An arginine on a helix of the target, a bacterial NIPSNAP domain-containing protein, hydrogen bonds to the very end of a 92-residue minibinder. All structures and binding effects described here come from computed models of the complex, not from measurement.

The target sequence is MSAEVKTLDELAVGRTVELKIYQVKDGRWSEFLRCWRAVAALRQAAGFCIDFAVADVPGRRFIWAVSTASDFTEENVKYLSGDDRRAANVISDFIERFEIPKVIEIPIAPKNDGRP

The starting binder is MKIKIDGVEIRIVGERRISKKLLKKLVKALKEIAEEHNFEMSDVVYFVKMPNGEIHALLPVNDGEEEYVIKIQLSEDLKEIVGYEVQLSRNF

The two are predicted to dock like this:
């Protein structure tokens, strides 16, 4: 059976997340991260899961992903409409550009190394 | 549930007892706000209970440069529009 069929099946069962790719302004990592932690707290308070967050320091990129068990679009509109959310917009002062694609998580088989 | 009024598709989320009379008032108000701000309207309006207990009709919009949400506050009995505001909604 072809690898293409297995690959399509993996895409069909993968959960959808919203990926966020920020290009951080030169010399502004500290300010960006302080603001990002406030954004992350608001996301969690609104019921979103933060699936991961990573920094590519030499490339000045910050990449993170959020998801929800509910309808993402509906929960995101409610989140973006919150009064507390208004102050978090300041994070944009430290972002040069960004992309926000929706992506599908690819499951990875657990490692078999020393489990009891 | 989907309802179309004057070319605007309205999807009801969370609140199930929205009168047609209120929906017509909302469509009129949304068109006036969008025209005033030169917004492109989305096809969907969300009726949600906000964390502070207020009931809002939320419409995502944009002006080609930024994204916003029109927030229309409804009375508790869902019969009147109390007020509105437009909030910048950068997707962070």
């Amino acid at each position: 059976m072809s690898a293409e069929v297995k690959t399509l099946d993996e895409l069909a069962v993968g959960r959808t997340v919203e990926l966020k790719i920020y290009q951080v302004k030169d010399g502004r990592w500290s300010e960006f991260l302080r603001c990002w932690r406030a954004v992350a707290a608001l996301r969690q308070a609104a019921g979103f899961c933060i699936d991961f967050a990573v920094a590519d320091v030499p490339g000045r990129r910050f990449i993170w992903a959020v998801s929800t068990a509910s309808d993402f679009t509906e929960e995101n509109v409610k989140y973006l409409s919150g009064d507390d959310r208004r102050a978090a917009n300041v994070i944009s002062d430290f972002i040069e550009r960004f992309e926000i694609p929706k992506v599908i998580e690819i499951p990875i088989a657990p490692k078999n190394d020393g489990r009891p | 549930m989907k309802i179309k009024i004057d070319g605007v598709e309205i999807r009801i989320v969370g609140e199930r007892r929205i009168s047609k009379k209120l929906l017509k008032k909302l469509v009129k108000a949304l068109k006036e706000i969008a025209e005033e701000h030169n917004f492109e309207m989305s096809d969907v309006v969300y009726f949600v209970k906000m964390p502070n207990g207020e009931i809002h009709a939320l419409l995502p919009v944009n002006d080609g440069e930024e994204e916003y949400v029109i927030k229309i506050q409804l009375s508790e009995d869902l019969k009147e529009i109390v007020g509105y505001e437009v909030q910048l909604s950068r997707n962070f």

That arginine is target R43. Binder N91 hydrogen bonds to it and to target E18 and N76, while binder F92 meets it through the backbone and sets its ring among target Y22, I91, S92, I95 and F98. The binder's strands cover the target helix bearing V77, L80 and S81. Each candidate is made from, and compared with, the parent sequence, the best design so far. Changes always refer to the binder.

With E85K/N91Y, the binder likely ranks far below the parent sequence. E85 forms a salt bridge with target R86, which lysine could repel, and tyrosine may be too bulky for the polar site of N91. The variant cannot be placed reliably, so both explanations are inferences from the parent.

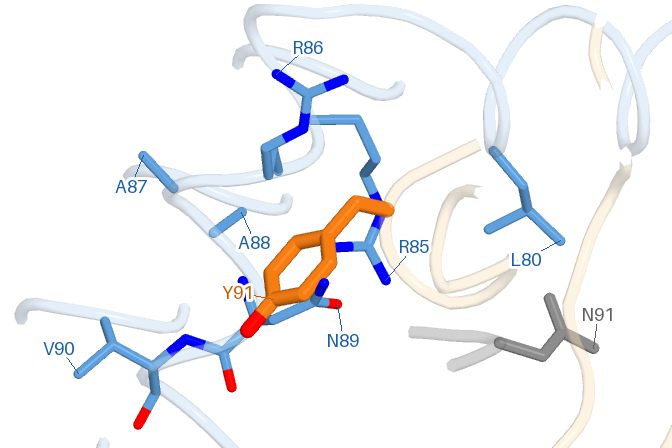
N91Y is laid onto the parent's pose near target L80, R85 and A88, with the old side chain gray, the new one orange and the target blue. These views use one predicted model apiece and draw its polar contacts as dashes; the discussion ignores those that don't recur across predictions.

In the V13H/R90E variant, predicted recognition of the target is poorer. V13 rests against target E74, and R90 hydrogen bonds to target S92 and, through its backbone, R85. Glutamate would put negative charge where the parent has positive, but the new arrangement is uncertain, and histidine may share the blame.

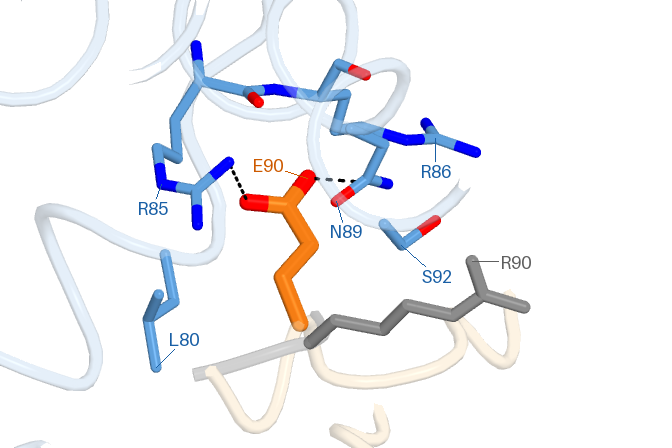
R90E is shown with target R85, R86 and S92.

Once M50L/F92L is introduced, the modelled interaction weakens greatly. In the parent, M50 touches target S81 and F92 occupies a largely hydrophobic pocket. Leucine is nonpolar but lacks the broad face of a ring, so it may fill that pocket poorly, although no dependable structure emerges to show this.

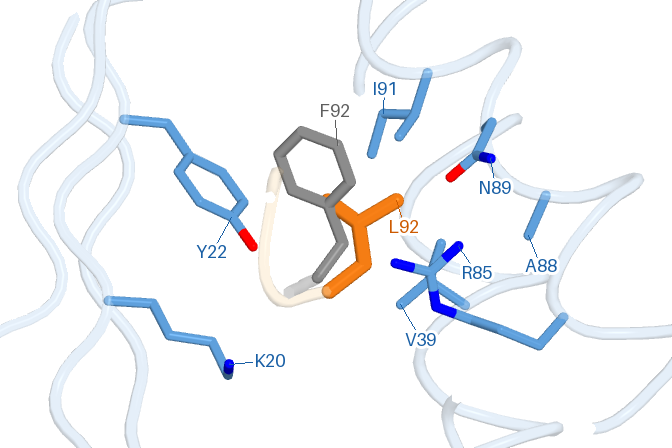
F92L is shown with target Y22, V39, A88 and I91.

If the binder carries E85S/S89A/R90D, it is expected to bind much less strongly. All three changes lie on the last strand, where E85 pairs with target R86, S89 touches target L80 and R90 reaches target S92. Shorter side chains may fall short of these partners, though their placement is unresolved.

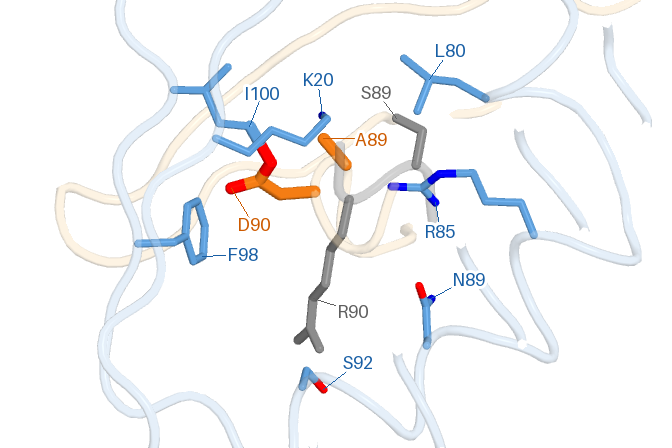
R90D and S89A appear beside target L80, R85 and S92.

With L58F/R90I/N91D, predicted binding falls far below that of the parent sequence. Phenylalanine could crowd target V77 and S81, where L58 sits, and isoleucine has no polar group to offer target S92. Aspartate keeps the shape of N91 but would bring negative charge close to target E18. The model is too uncertain to distinguish these possibilities.

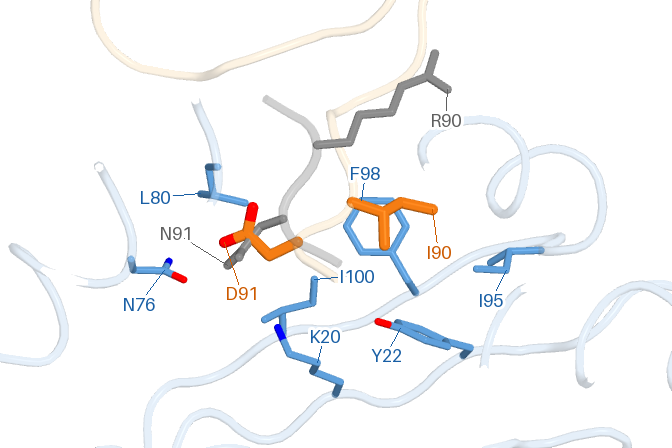
N91D and R90I appear with target K20, N76, F98 and I100.

In the Q87L/L88V/F92N variant, computed recognition is poorer. Leucine cannot reproduce the side-chain hydrogen bonds of Q87 to target R86 and the backbone of target L80 and G82, and asparagine seems ill suited to the pocket around F92. L88 only grazes the target to begin with. The variant's own contacts cannot be assigned.

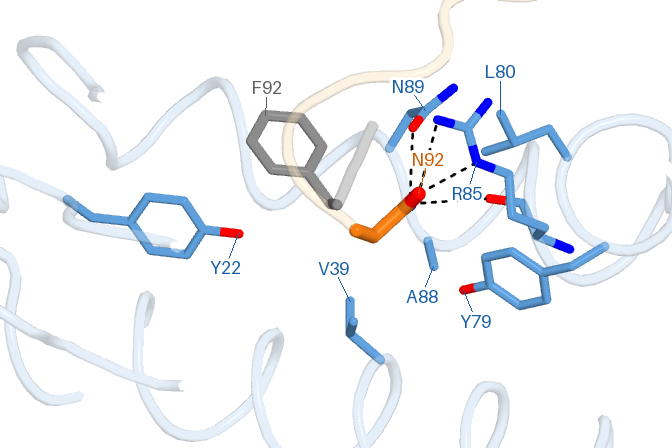
F92N is drawn among target Y22, V39, Y79 and A88.

Once L58E/S89N/F92I is introduced, the predicted interaction weakens sharply. Glutamate would press a charge against nonpolar target V77, asparagine adds polar bulk beside target L80, and isoleucine removes the terminal ring. Any of these could be costly, and the binder finds no trustworthy position on the target.

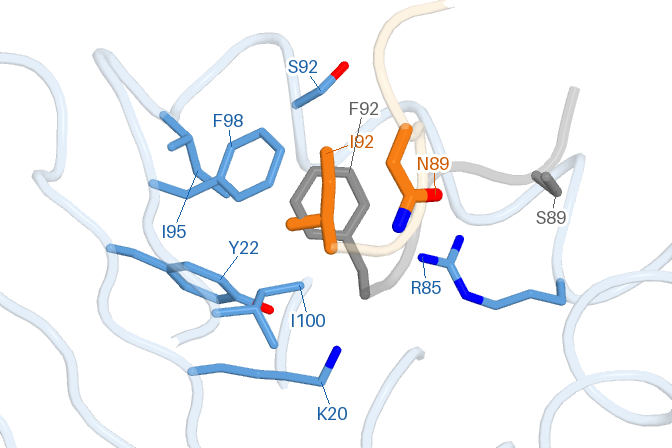
F92I and S89N are drawn with target Y22, R85, I95 and F98.

If the binder carries G53K/E67Y, it is expected to bind much more strongly. Loop position 53 makes no lasting target contact before or after. On the fifth strand, E67 also makes none, but Y67 lies against target L80, suggesting that the ring usefully covers a hydrophobic side chain, although neither change is tested alone.

The binder also shifts. Its V13 gains target V77 and K78, Y46 moves from target E74 to T73, P60 leaves target V77, and K71 loses its hydrogen bond to the backbone of target S81. This candidate becomes the parent sequence.

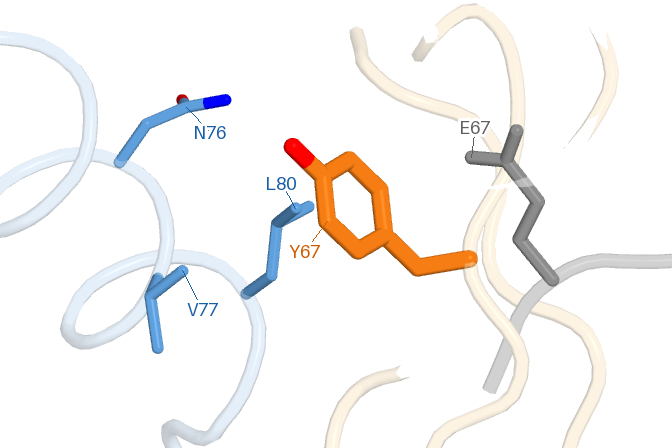
E67Y is shown beside target N76, V77 and L80.

With Y46E/E65D, the binder likely ranks far below the new parent sequence. There, E65 on the fifth strand lies along target F98, E99 and I100 and hydrogen bonds to the backbone of I100. The shorter aspartate keeps only F98. On the third strand, E46 retains target V77 but loses T73. Lost contact at either site could explain the decline.

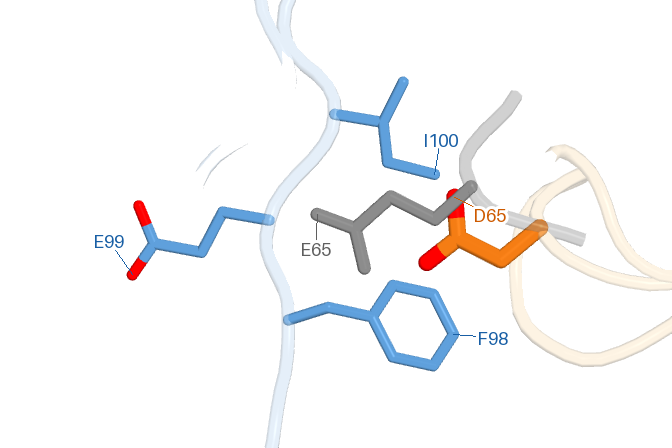
E65D is shown with target F98, E99 and I100.

In the H37L/E65N/N91S variant, predicted recognition is about the same. N65 gives up target F98 and E99 but preserves the bond to the I100 backbone. S91 still hydrogen bonds to target E18, R43 and N76 and, through its backbone, K20, so a small polar residue appears sufficient here. Helix position 37 has no steady contact either way. The changes are not carried forward.

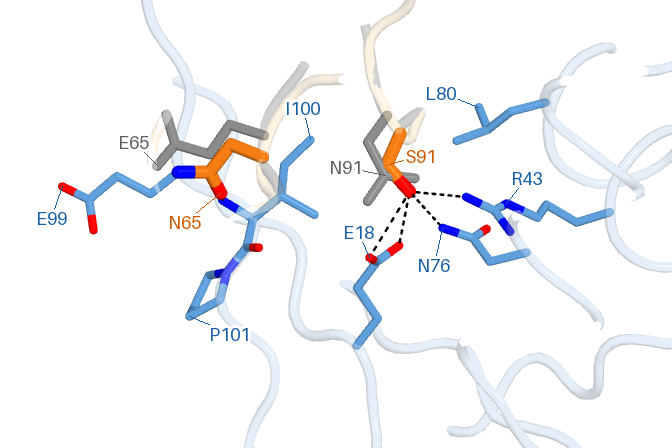
N91S and E65N appear with target E18, R43, N76 and I100.

Once E65H/N91Q is introduced, the computed interaction weakens. H65 keeps the contacts of the glutamate, though not its negative charge. Q91 holds target N76 and adds a bond to K20, but loses E18 and R43. Its extra methylene may carry the amide past those partners, although an effect of histidine cannot be excluded.

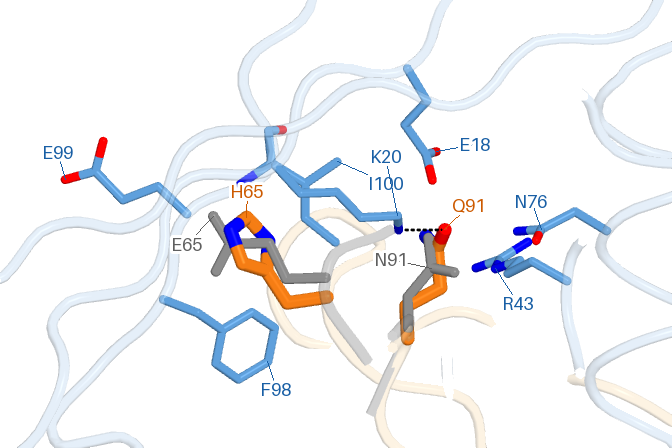
N91Q and E65H appear with target E18, K20, R43 and I100.

If the binder carries E65L/R90S/N91Y, it is predicted to bind far less strongly. L65 touches only target F98, and S90 loses target S92 and F98. Y91 bonds to target E18 and N76 but not R43 or K20, and the backbone of binder F92 also lets go of R43. New hydrogen bonds from binder Y67 apparently cannot offset these losses.

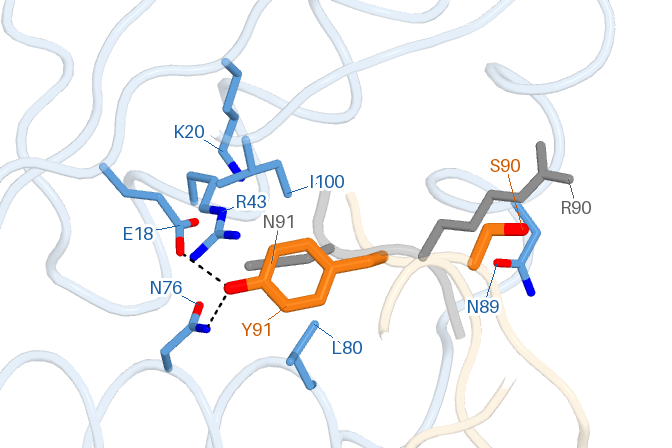
N91Y and R90S are drawn among target E18, K20, R43 and N76.

With M50L/H56Y/D63Q, the binder likely falls far behind the parent sequence. H56, on the fourth strand, sits against target S81 and hydrogen bonds to its backbone, whereas M50 only brushes S81 and loop residue D63 has no regular partner. A larger ring at 56 may not fit, but the variant's geometry is too uncertain to tell.

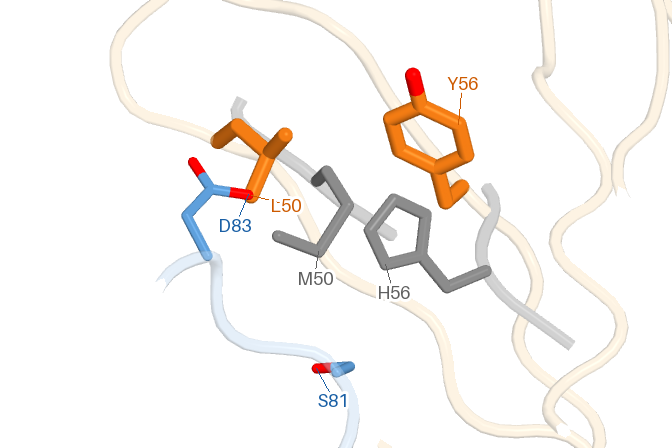
H56Y and M50L are laid onto the parent's pose near target S81 and D83.

In the N52E/S89V/R90K variant, predicted recognition is better. K90 keeps the positive charge of arginine and its contacts with target R85, S92 and F98. V89 trades a hydrogen bond to target R85 for glancing contact with L80 and R85, and loop position 52 remains without a steady partner. Binder K71 gains a salt bridge with target D83, which may help, but the local contacts do not explain the improvement. All three changes pass into the parent sequence.

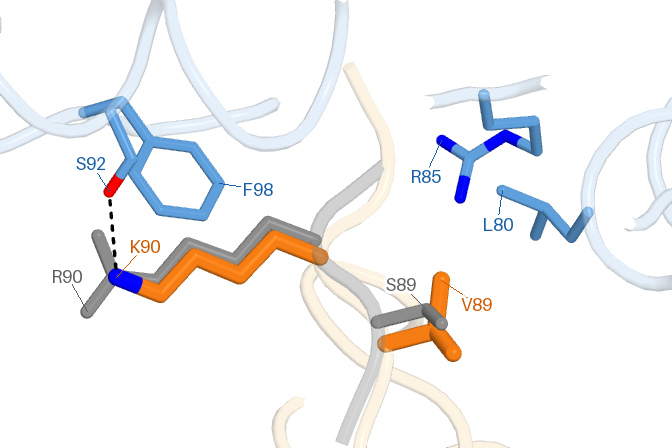
R90K and S89V are shown with target L80, R85, S92 and F98.

Once Y46S/V48I/M50F is introduced, the modelled interaction persists essentially unaltered. Along the third strand, S46 loses target T73 but keeps V77, I48 sits more firmly against target V77 and K78, and F50 still only skims target S81. Binder R11 picks up T73, while H56 loses its bond to the S81 backbone. Gains and losses may cancel, and the parent sequence is retained.

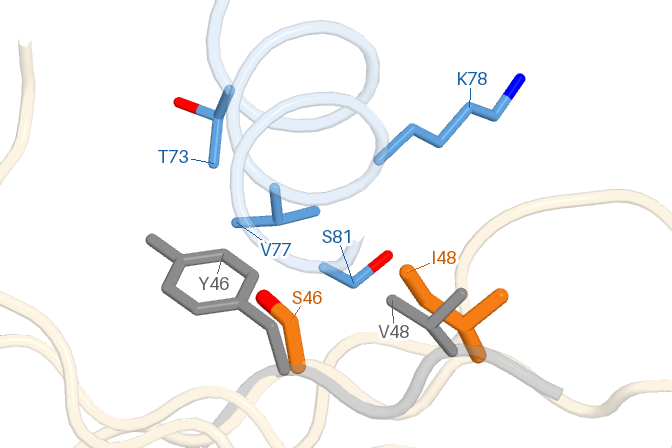
V48I and Y46S appear beside target T73, V77, K78 and S81.

If the binder carries V48F/L58T/F92L, it is expected to bind less strongly. F48 leans on target K78, but T58 loses target L80 and S81, keeping only V77. L92 remains in the pocket, yet loses target A88, and its backbone bonds to target R85 instead of R43 and Y79. Binder H56, E65 and K90 also lose hydrogen bonds, which suggests a loosening across the interface.

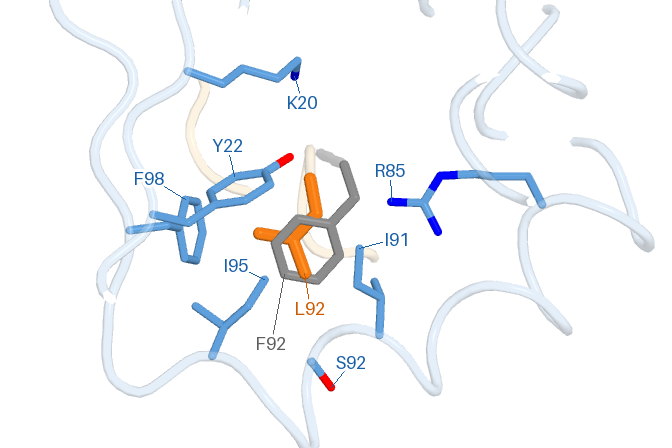
F92L is drawn among target Y22, I91, S92, I95 and F98.

The best design overall combines N52E/G53K/E67Y/S89V/R90K. It is predicted to bind far better than the starting binder, and its interface is modelled with confidence.

Its sequence is MKIKIDGVEIRIVGERRISKKLLKKLVKALKEIAEEHNFEMSDVVYFVKMPEKEIHALLPVNDGEEYYVIKIQLSEDLKEIVGYEVQLVKNF

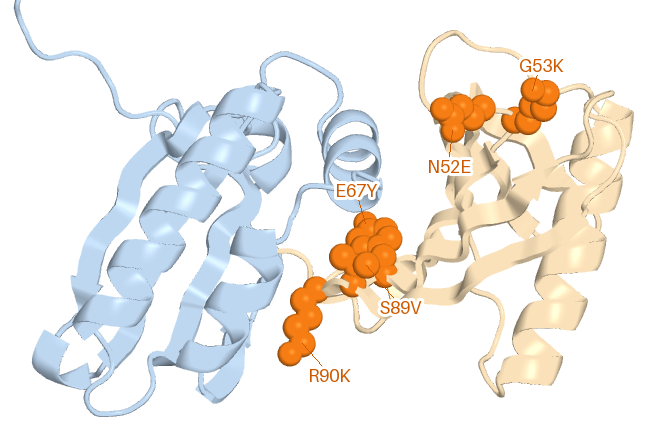
The final complex shows the target in pale blue and the binder in pale orange, with side chains that differ from the start as orange spheres.

The predictions favor a binder whose tail fits a hydrophobic pocket and the polar site beside it. Position 92 does best as phenylalanine among target Y22, I91, I95 and F98. Position 91 suits a small, neutral hydrogen-bonding residue, asparagine or serine, facing target E18, R43 and N76, and position 90 suits a long, positive side chain reaching target S92 and F98.

Over the target helix, the models favor nonpolar cover of V77 and L80 by binder V13, L58 and Y67, with some latitude at 46 and 48. Polar contacts complete the interface, joining binder H56 to target S81, K71 to target D83, and glutamate or asparagine at 65 to the backbone of target I100. The predictions discourage acids at 46, 58, 90 or 91, larger residues at 56 or 91, and loss of the ring at 92, though each of these preferences is inferred from changes made in combination.